# Reshaping a minibinder for a tRNA methyltransferase

The starting design is a helical minibinder of 81 residues that rests mainly on its second helix. Its target is the tRNA (guanosine(18)-2'-O)-methyltransferase from Portibacter.

Target sequence: MSNQVPSDKINWDQKKFPLLVIVENIHSPANVGLIIRTCEAFGVSEIHFLGPYSNVHSDKFKKAARSAEKYIDIIIEQETEVQLNKIHERGYQIIALEIADQSKPLHKLILGTQEKIALLLGSERHGISPESLLLADHSIHIQQYGRTGSLNVGTALSIALYEITNQLK

Starting binder: DEAEIRREAARLFEEMLERLRAAPGDRARRFAIKAETLRSLEDRGIDRLFEAFRSLHRRIMEEFFESDEGPGREFLRQAAR

This is the structural model for those sequences.
């Protein structure tokens, strides 16, 4: 059995980017925890859990959110269009992360260092609603080369955040 | 009638695209135009036609990349119409 360094003993240069993550209608408690932990690790400023069908009232969600709120801001809002408008008014470019053959591949995305980015994710079951997709400024996908369909939402988020923060740093 | 609903949605979306073409680079105006179109669809009760929305979203993203300067134009050249 090997010992791992506890997370509270790791000494990274901490940084928060002008970077939000928006999750529409999240269902899975396991994905909620993964999303929160991943966002905090990559210096995301805020996580927005939006939509009327989000599983934000479960005990598991509440526990995960409570544990994380001292490290990252978590916003819960049922009215998706209202919150997307507020994010837009704050100067954030809304980029939808979707699996579609017509969206722009992530590796072709070019960001300036002064850009403010809000990355929009949908539920694994239903994706991003058509209304939210319409309001997004851009749509990107992660290029795949195998026969697998969609990536787990947490996996897709991790890949996108790695690329985006590398460009914003 | 589905055909009539599709024609009305198409009319609203074509009007939106024309307005977006007239506001290149103006993100606030472009967001407002899109939000106004969503309200028009909702007022007419046609906001639930997922296929129309998904097809239109693809066209909007393609138009955006063609209208905006940068790599989006090259990406659209390679993608299906």
């Amino acid at each position: 059995m090997s010992n791992q360094v506890p997370s509270d003993k790791i000494n990274w240069d901490q940084k928060k980017f002008p970077l939000l993550v928006i999750v529409e209608n999240i269902h899975s408690p396991a994905n909620v925890g993964l999303i929160i932990r991943t966002c905090e690790a990559f210096g995301v400023s805020e996580i927005h859990f939006l939509g009327p069908y989000s599983n934000v009232h479960s005990d598991k969600f509440k526990k995960a959110a409570r544990s994380a709120e001292k490290y990252i801001d978590i916003i819960i809002e049922q009215e998706t269009e209202v919150q997307l408008n507020k994010i837009h008014e704050r100067g954030y470019q809304i980029i939808a992360l979707e699996i579609a053959d017509q969206s722009k591949p992530l590796h072709k995305l070019i960001l300036g260092t002064q850009e403010k980015i809000a990355l929009l994710l949908g539920s694994e079951r239903h994706g991003i609603s058509p209304e939210s997709l319409l309001l997004a400024d851009h749509s990107i996908h992660i290029q795949q080369y195998g026969r697998t369909g969609s990536l787990n939402v947490g996996t897709a988020l991790s890949i996108a955040l790695y690329e985006i923060t590398n460009q914003l740093k | 009638d589905e055909a009539e609903i599709r024609r009305e949605a198409a009319r609203l979306f074509e009007e939106m695209l024309e307005r977006l073409r007239a506001a290149p680079g103006d993100r606030a105006r472009r967001f407002a135009i899109k939000a106004e179109t969503l309200r028009s669809l909702e007022d007419r009760g046609i906001d639930r036609l997922f296929e129309a929305f998904r097809s239109l979203h693809r066209r909007i993203m393609e138009e955006f990349f063609e209208s905006d300067e940068g790599p989006g134009r090259e990406f659209l050249r390679q993608a299906a119409r």

Along helix 2, binder F31 lies against target N85, H88 and L135, while binder L38 covers target E131, L134 and L135. Between them, binder K34 leans on both target leucines and hydrogen-bonds to the backbone of target A136. Binder M16 reaches target L134 from helix 1.

Charged groups surround this hydrophobic center. Binder R27 and R39 form salt bridges with target D137 and E81, respectively, and binder D47 sits near another negative charge, target E131.

Nothing here has been tested in an assay: all structures and effects on binding are a model's predictions. Each variant is compared with the parent sequence, meaning the best design up to that point.

## 1. F31R+H57L

Swapping in F31R+H57L gives a predicted loss. The model cannot place this variant reliably, so its new contacts are unknown. Arginine replaces a ring that rests on target N85, H88 and L135, and a flexible, charged side chain may cover that surface poorly. Binder H57, on helix 3, has no lasting contact beforehand, but its swap could also contribute.

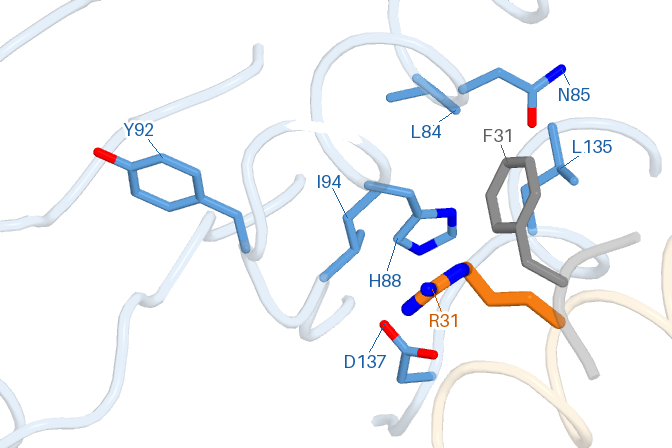
F31R, with the old side chain in gray, the new one in orange, and target residues including N85, H88 and L135 in blue. Only one of the repeated predictions is pictured each time, with dashes for its possible hydrogen bonds; the description keeps to bonds found in a majority of the models.

## 2. E62D

E62D leaves predicted binding essentially unchanged, and the parent sequence stays. This helix 3 swap keeps the negative charge and shortens the side chain by one carbon. Neither version holds on to the target. The binder settles differently and brings its F50 against target E131, with no net benefit.

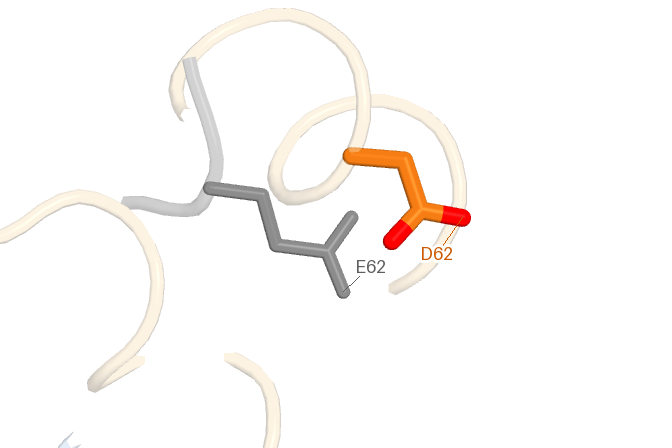
E62D, with the old binder laid onto the new pose and no target residue near enough to draw.

## 3. A79L+A80K

The pair A79L+A80K is predicted to be neutral and is not kept. Both positions lie in the binder's terminal loop, where A79 is free of the target and A80 only grazes target Q102. The variant's placement is uncertain, so what the larger side chains do remains open.

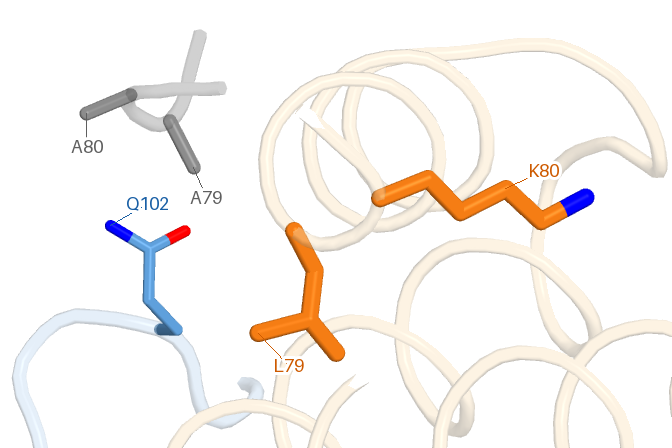
A79L+A80K laid onto the earlier design's pose, beside target Q102.

## 4. F31L+I60F

A predicted loss follows from F31L+I60F. Leucine keeps binder position 31 hydrophobic but lacks the broad, flat face that phenylalanine offers target N85, H88 and L135, which suggests that shape matters here. However, the variant has no dependable pose, and a bulkier replacement for binder I60, which is outside the interface, could disturb the binder itself.

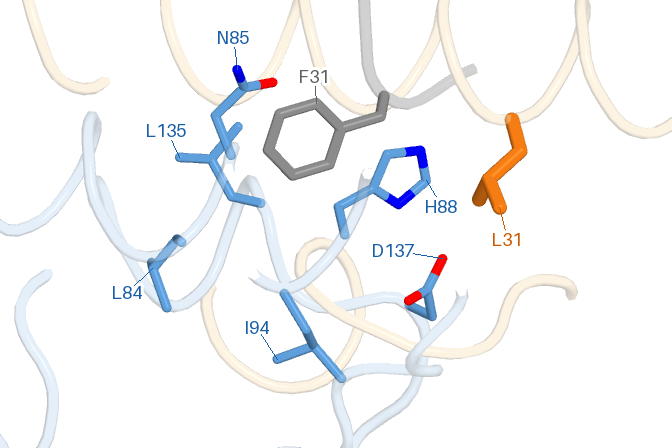
F31L laid onto the earlier design's pose, among target residues including N85, H88 and L135.

## 5. I60M

With I60M, there is no appreciable predicted gain or loss, so the parent sequence stands. Methionine is hydrophobic like isoleucine, and neither engages the target from this spot on helix 3. The binder repositions and its R27 stops resting on target H88, apparently at little cost.

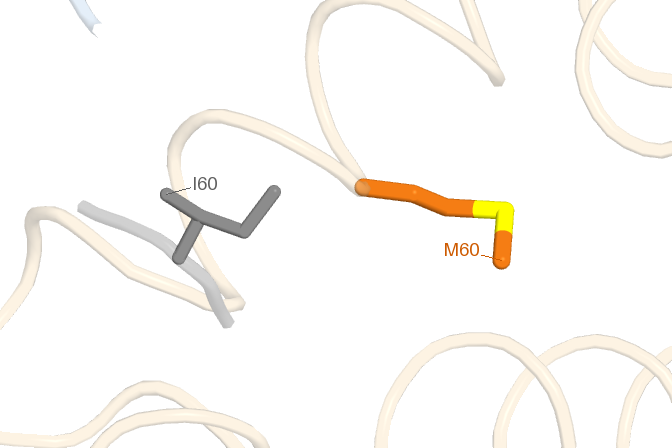
I60M, with the old binder overlaid on the new pose and no target residue within drawing range.

## 6. E42Q+H57F

E42Q+H57F brings a predicted gain and becomes the parent sequence. Two binder positions that had no consistent partner now join the interface. On helix 2, Q42 hydrogen-bonds to target E81: an amide can donate a hydrogen bond to a carboxylate that glutamate would tend to repel. On helix 3, F57 meets target P130, whose nonpolar ring suits an aromatic face.

The binder also moves. Its L38 reaches target E81, its R58 forms a salt bridge with target E98, and its F65 meets target D137. Meanwhile, binder R27 gives up its links to target H88, Y92 and D137. Either swap, or the new seating they produce together, could account for the gain.

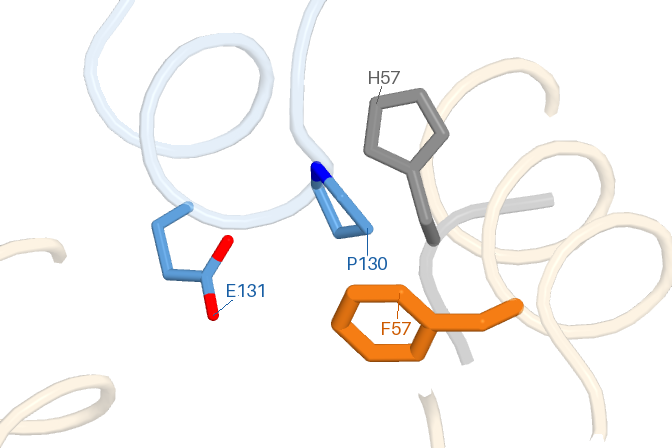
H57F near target P130 and E131, with the old binder laid onto the new pose.

## 7. E63D

The prediction stays level for E63D, which is set aside. Binder E63, on helix 3, only brushes target Q102, and the shorter aspartate has no regular partner. Binder F65 also loses touch with target D137 and H138, yet the overall result hardly changes.

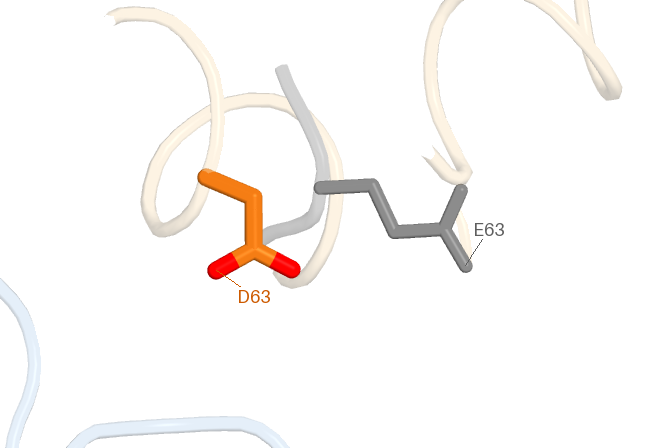
E63D, with the old binder superimposed on the new pose and no target residue close enough to show.

## 8. K34Y+F57R

K34Y+F57R produces a large predicted loss. In the parent sequence, binder K34 lays its carbon chain over target L134 and L135 and hydrogen-bonds to the A136 backbone, a combination that a rigid tyrosine may struggle to reproduce. Arginine at binder position 57 removes the aromatic partner of target P130. No reliable pose emerges, and the damage cannot be assigned to either swap alone.

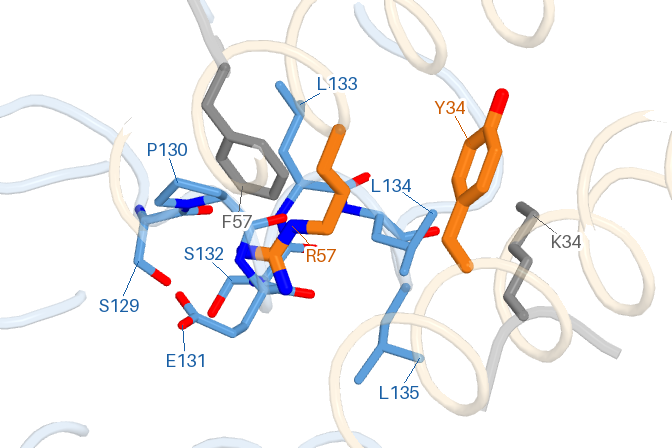
K34Y+F57R laid onto the earlier design's pose, along the target stretch from S129 to L135.

## 9. E66D

Predicted binding holds steady with E66D, and the swap is not carried forward. On helix 3, binder E66 skims target K104 and H138, whereas D66 rests against target Q102. Binder F50 picks up target E131, and binder F65 trades target D137 for L134. These exchanges seem to balance out.

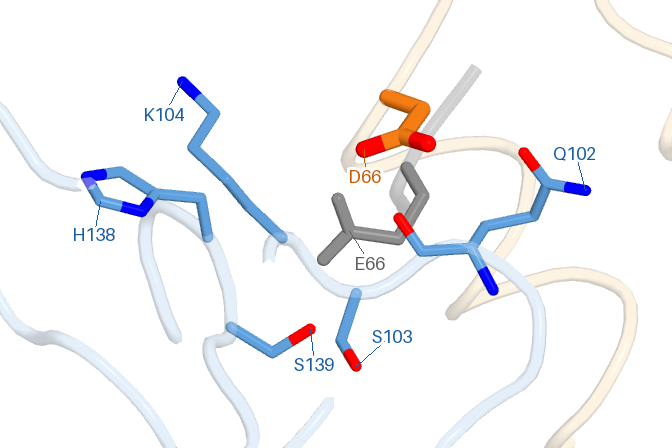
E66D beside target residues including Q102, K104 and H138.

## 10. A28Y+E66N

For A28Y+E66N, the result is a large predicted loss. Binder A28, on helix 2, is just within reach of target H88, so a tyrosine there might crowd the interface. Asparagine at binder position 66 removes a negative charge near target K104, a charge that the tolerated E66D retains. Both explanations are tentative, because the model finds no trustworthy placement for the variant.

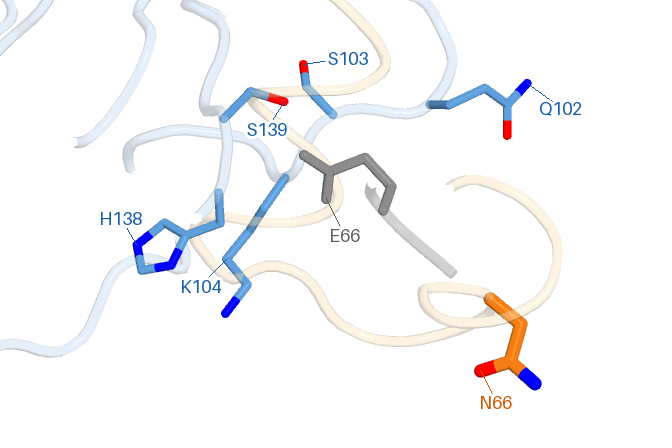
E66N laid onto the earlier design's pose, near target Q102, K104 and H138.

## 11. F31L+F65M

Combining F31L+F65M leads to a large predicted loss. Two binder rings disappear at once: F31 from target N85, H88 and L135, and F65, on helix 3, from the target stretch A136 to S139. Their replacements probably cover less surface, though the resulting pose is uncertain. This is the third predicted loss involving F31, but each comes with a second swap.

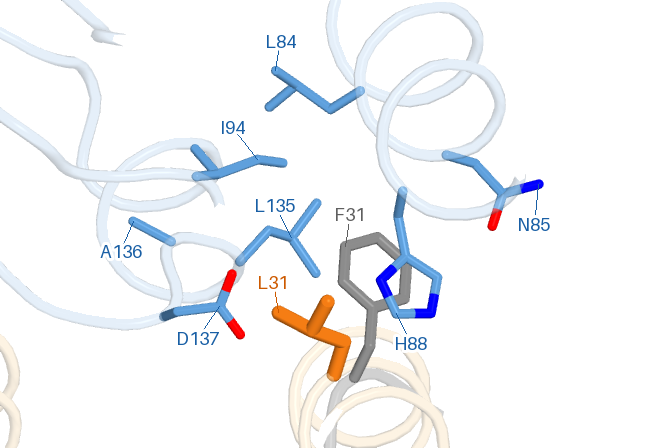
F31L laid onto the earlier design's pose, with target N85, H88, L135 and their neighbors.

## 12. K34R+S55D

K34R+S55D yields a predicted gain, and both swaps enter the parent sequence. Binder R34 stays against target L134, hydrogen-bonds to the backbones of L134, L135 and A136, and forms a salt bridge with target D137. Of those backbones, lysine bonds only to A136. Arginine's broad guanidinium group is well suited to bridging neighboring carbonyls and a carboxylate.

Elsewhere, binder R27 meets target D137 and binder F50 meets target E131. Binder position 55, on helix 3, stays out of the interface as either serine or aspartate. The contacts point toward R34, although no variant separates the two swaps.

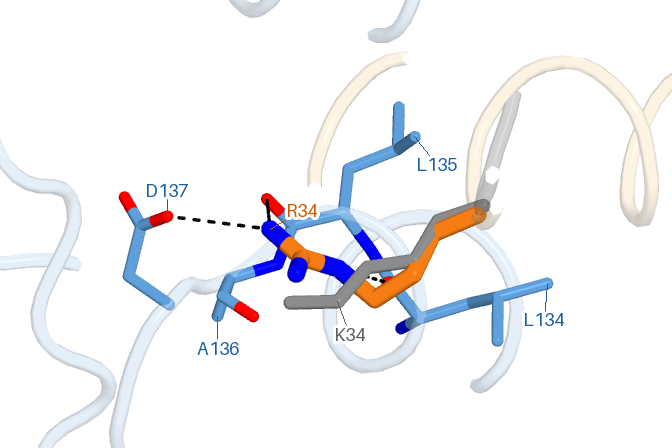
K34R with target L134, L135, A136 and D137.

## 13. A35M+L41Y

The variant A35M+L41Y shows a predicted loss. Binder A35 lightly touches target N85 and L135, and methionine makes fuller contact with both, while binder R34 adds contact with target L135. Further along helix 2, tyrosine loses the faint touch that binder L41 has with target L134. These contacts do not readily explain the loss, a reminder that touching more of the target need not help.

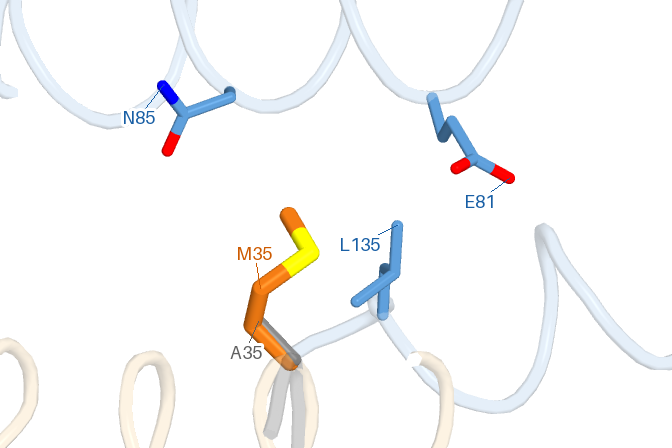
A35M near target E81, N85 and L135.

## 14. R59D

On its own, R59D delivers a large predicted gain and joins the parent sequence. Neither arginine nor aspartate at this helix 3 position keeps a contact with the target. The binder changes its seating, and its R58 loses the salt bridge to target E98, so the contacts leave the gain unexplained. Reversing the charge may alter how helix 3 sits or how the binder's own charges interact.

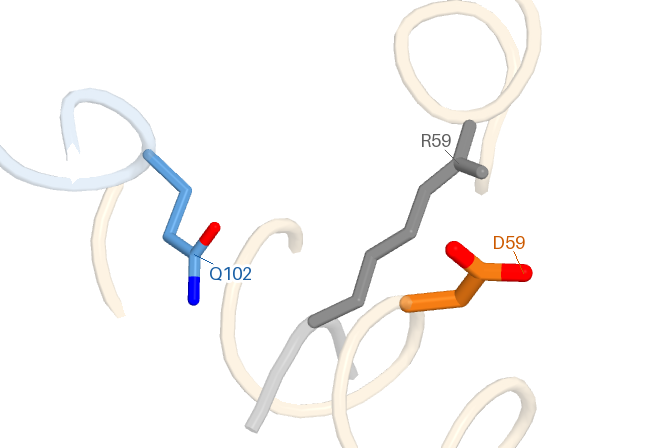
R59D, with target Q102 drawn.

## 15. A28L+A35Q

A large predicted loss accompanies A28L+A35Q, leaving the parent sequence in place. Both helix 2 alanines only skim the target, whereas binder L28 presses on target H88 and binder Q35 on target L135. The binder moves, its F57 leaves target P130 and L133, and its F65 also leaves L133. A plausible reading is that extra bulk under helix 2 levers helix 3 away.

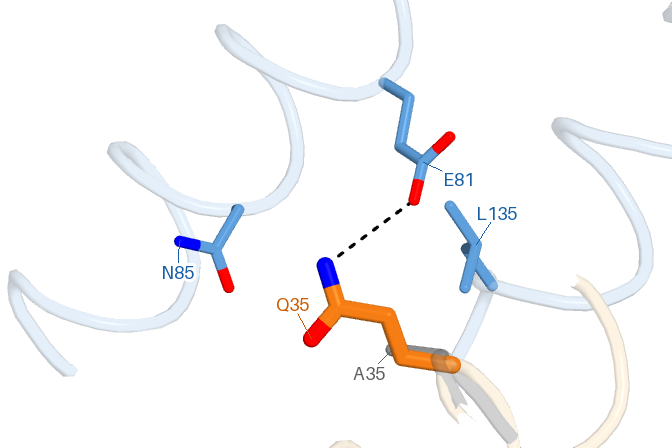
A35Q beside target E81, N85 and L135.

## The final design

The best design carries K34R+E42Q+S55D+H57F+R59D. It shows a large predicted gain over the start, and its interface is modelled with confidence.

Final binder: DEAEIRREAARLFEEMLERLRAAPGDRARRFAIRAETLRSLQDRGIDRLFEAFRDLFRDIMEEFFESDEGPGREFLRQAAR

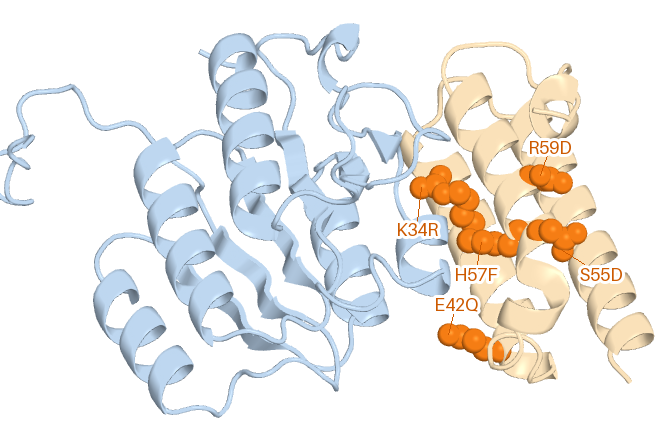
The final complex, with the target in pale blue, the binder in pale orange and the side chains that differ from the start as orange spheres.

## What this target wants from a binder

The predictions favor hydrophobic cover for target L134 and L135, supplied by binder M16, F31, L38 and M61. They also favor aromatic rings around that center: binder F31 by target H88, binder F50 and F57 by target P130, and binder F65 along target A136 to S139. The evidence for individual rings comes from contacts and paired swaps, so it is suggestive.

Among polar groups, the preferred design has arginine at binder position 34, facing the target backbone and D137, and a neutral hydrogen-bond donor at binder position 42, facing target E81. Aspartate is strongly favored over arginine at binder position 59, despite having no direct partner.

The predictions argue against replacing the rings at binder positions 31, 57 and 65, and against tyrosine at 34. They also favor keeping binder positions 28 and 35 small, since every variant that enlarges either one, always alongside another swap, gives a predicted loss.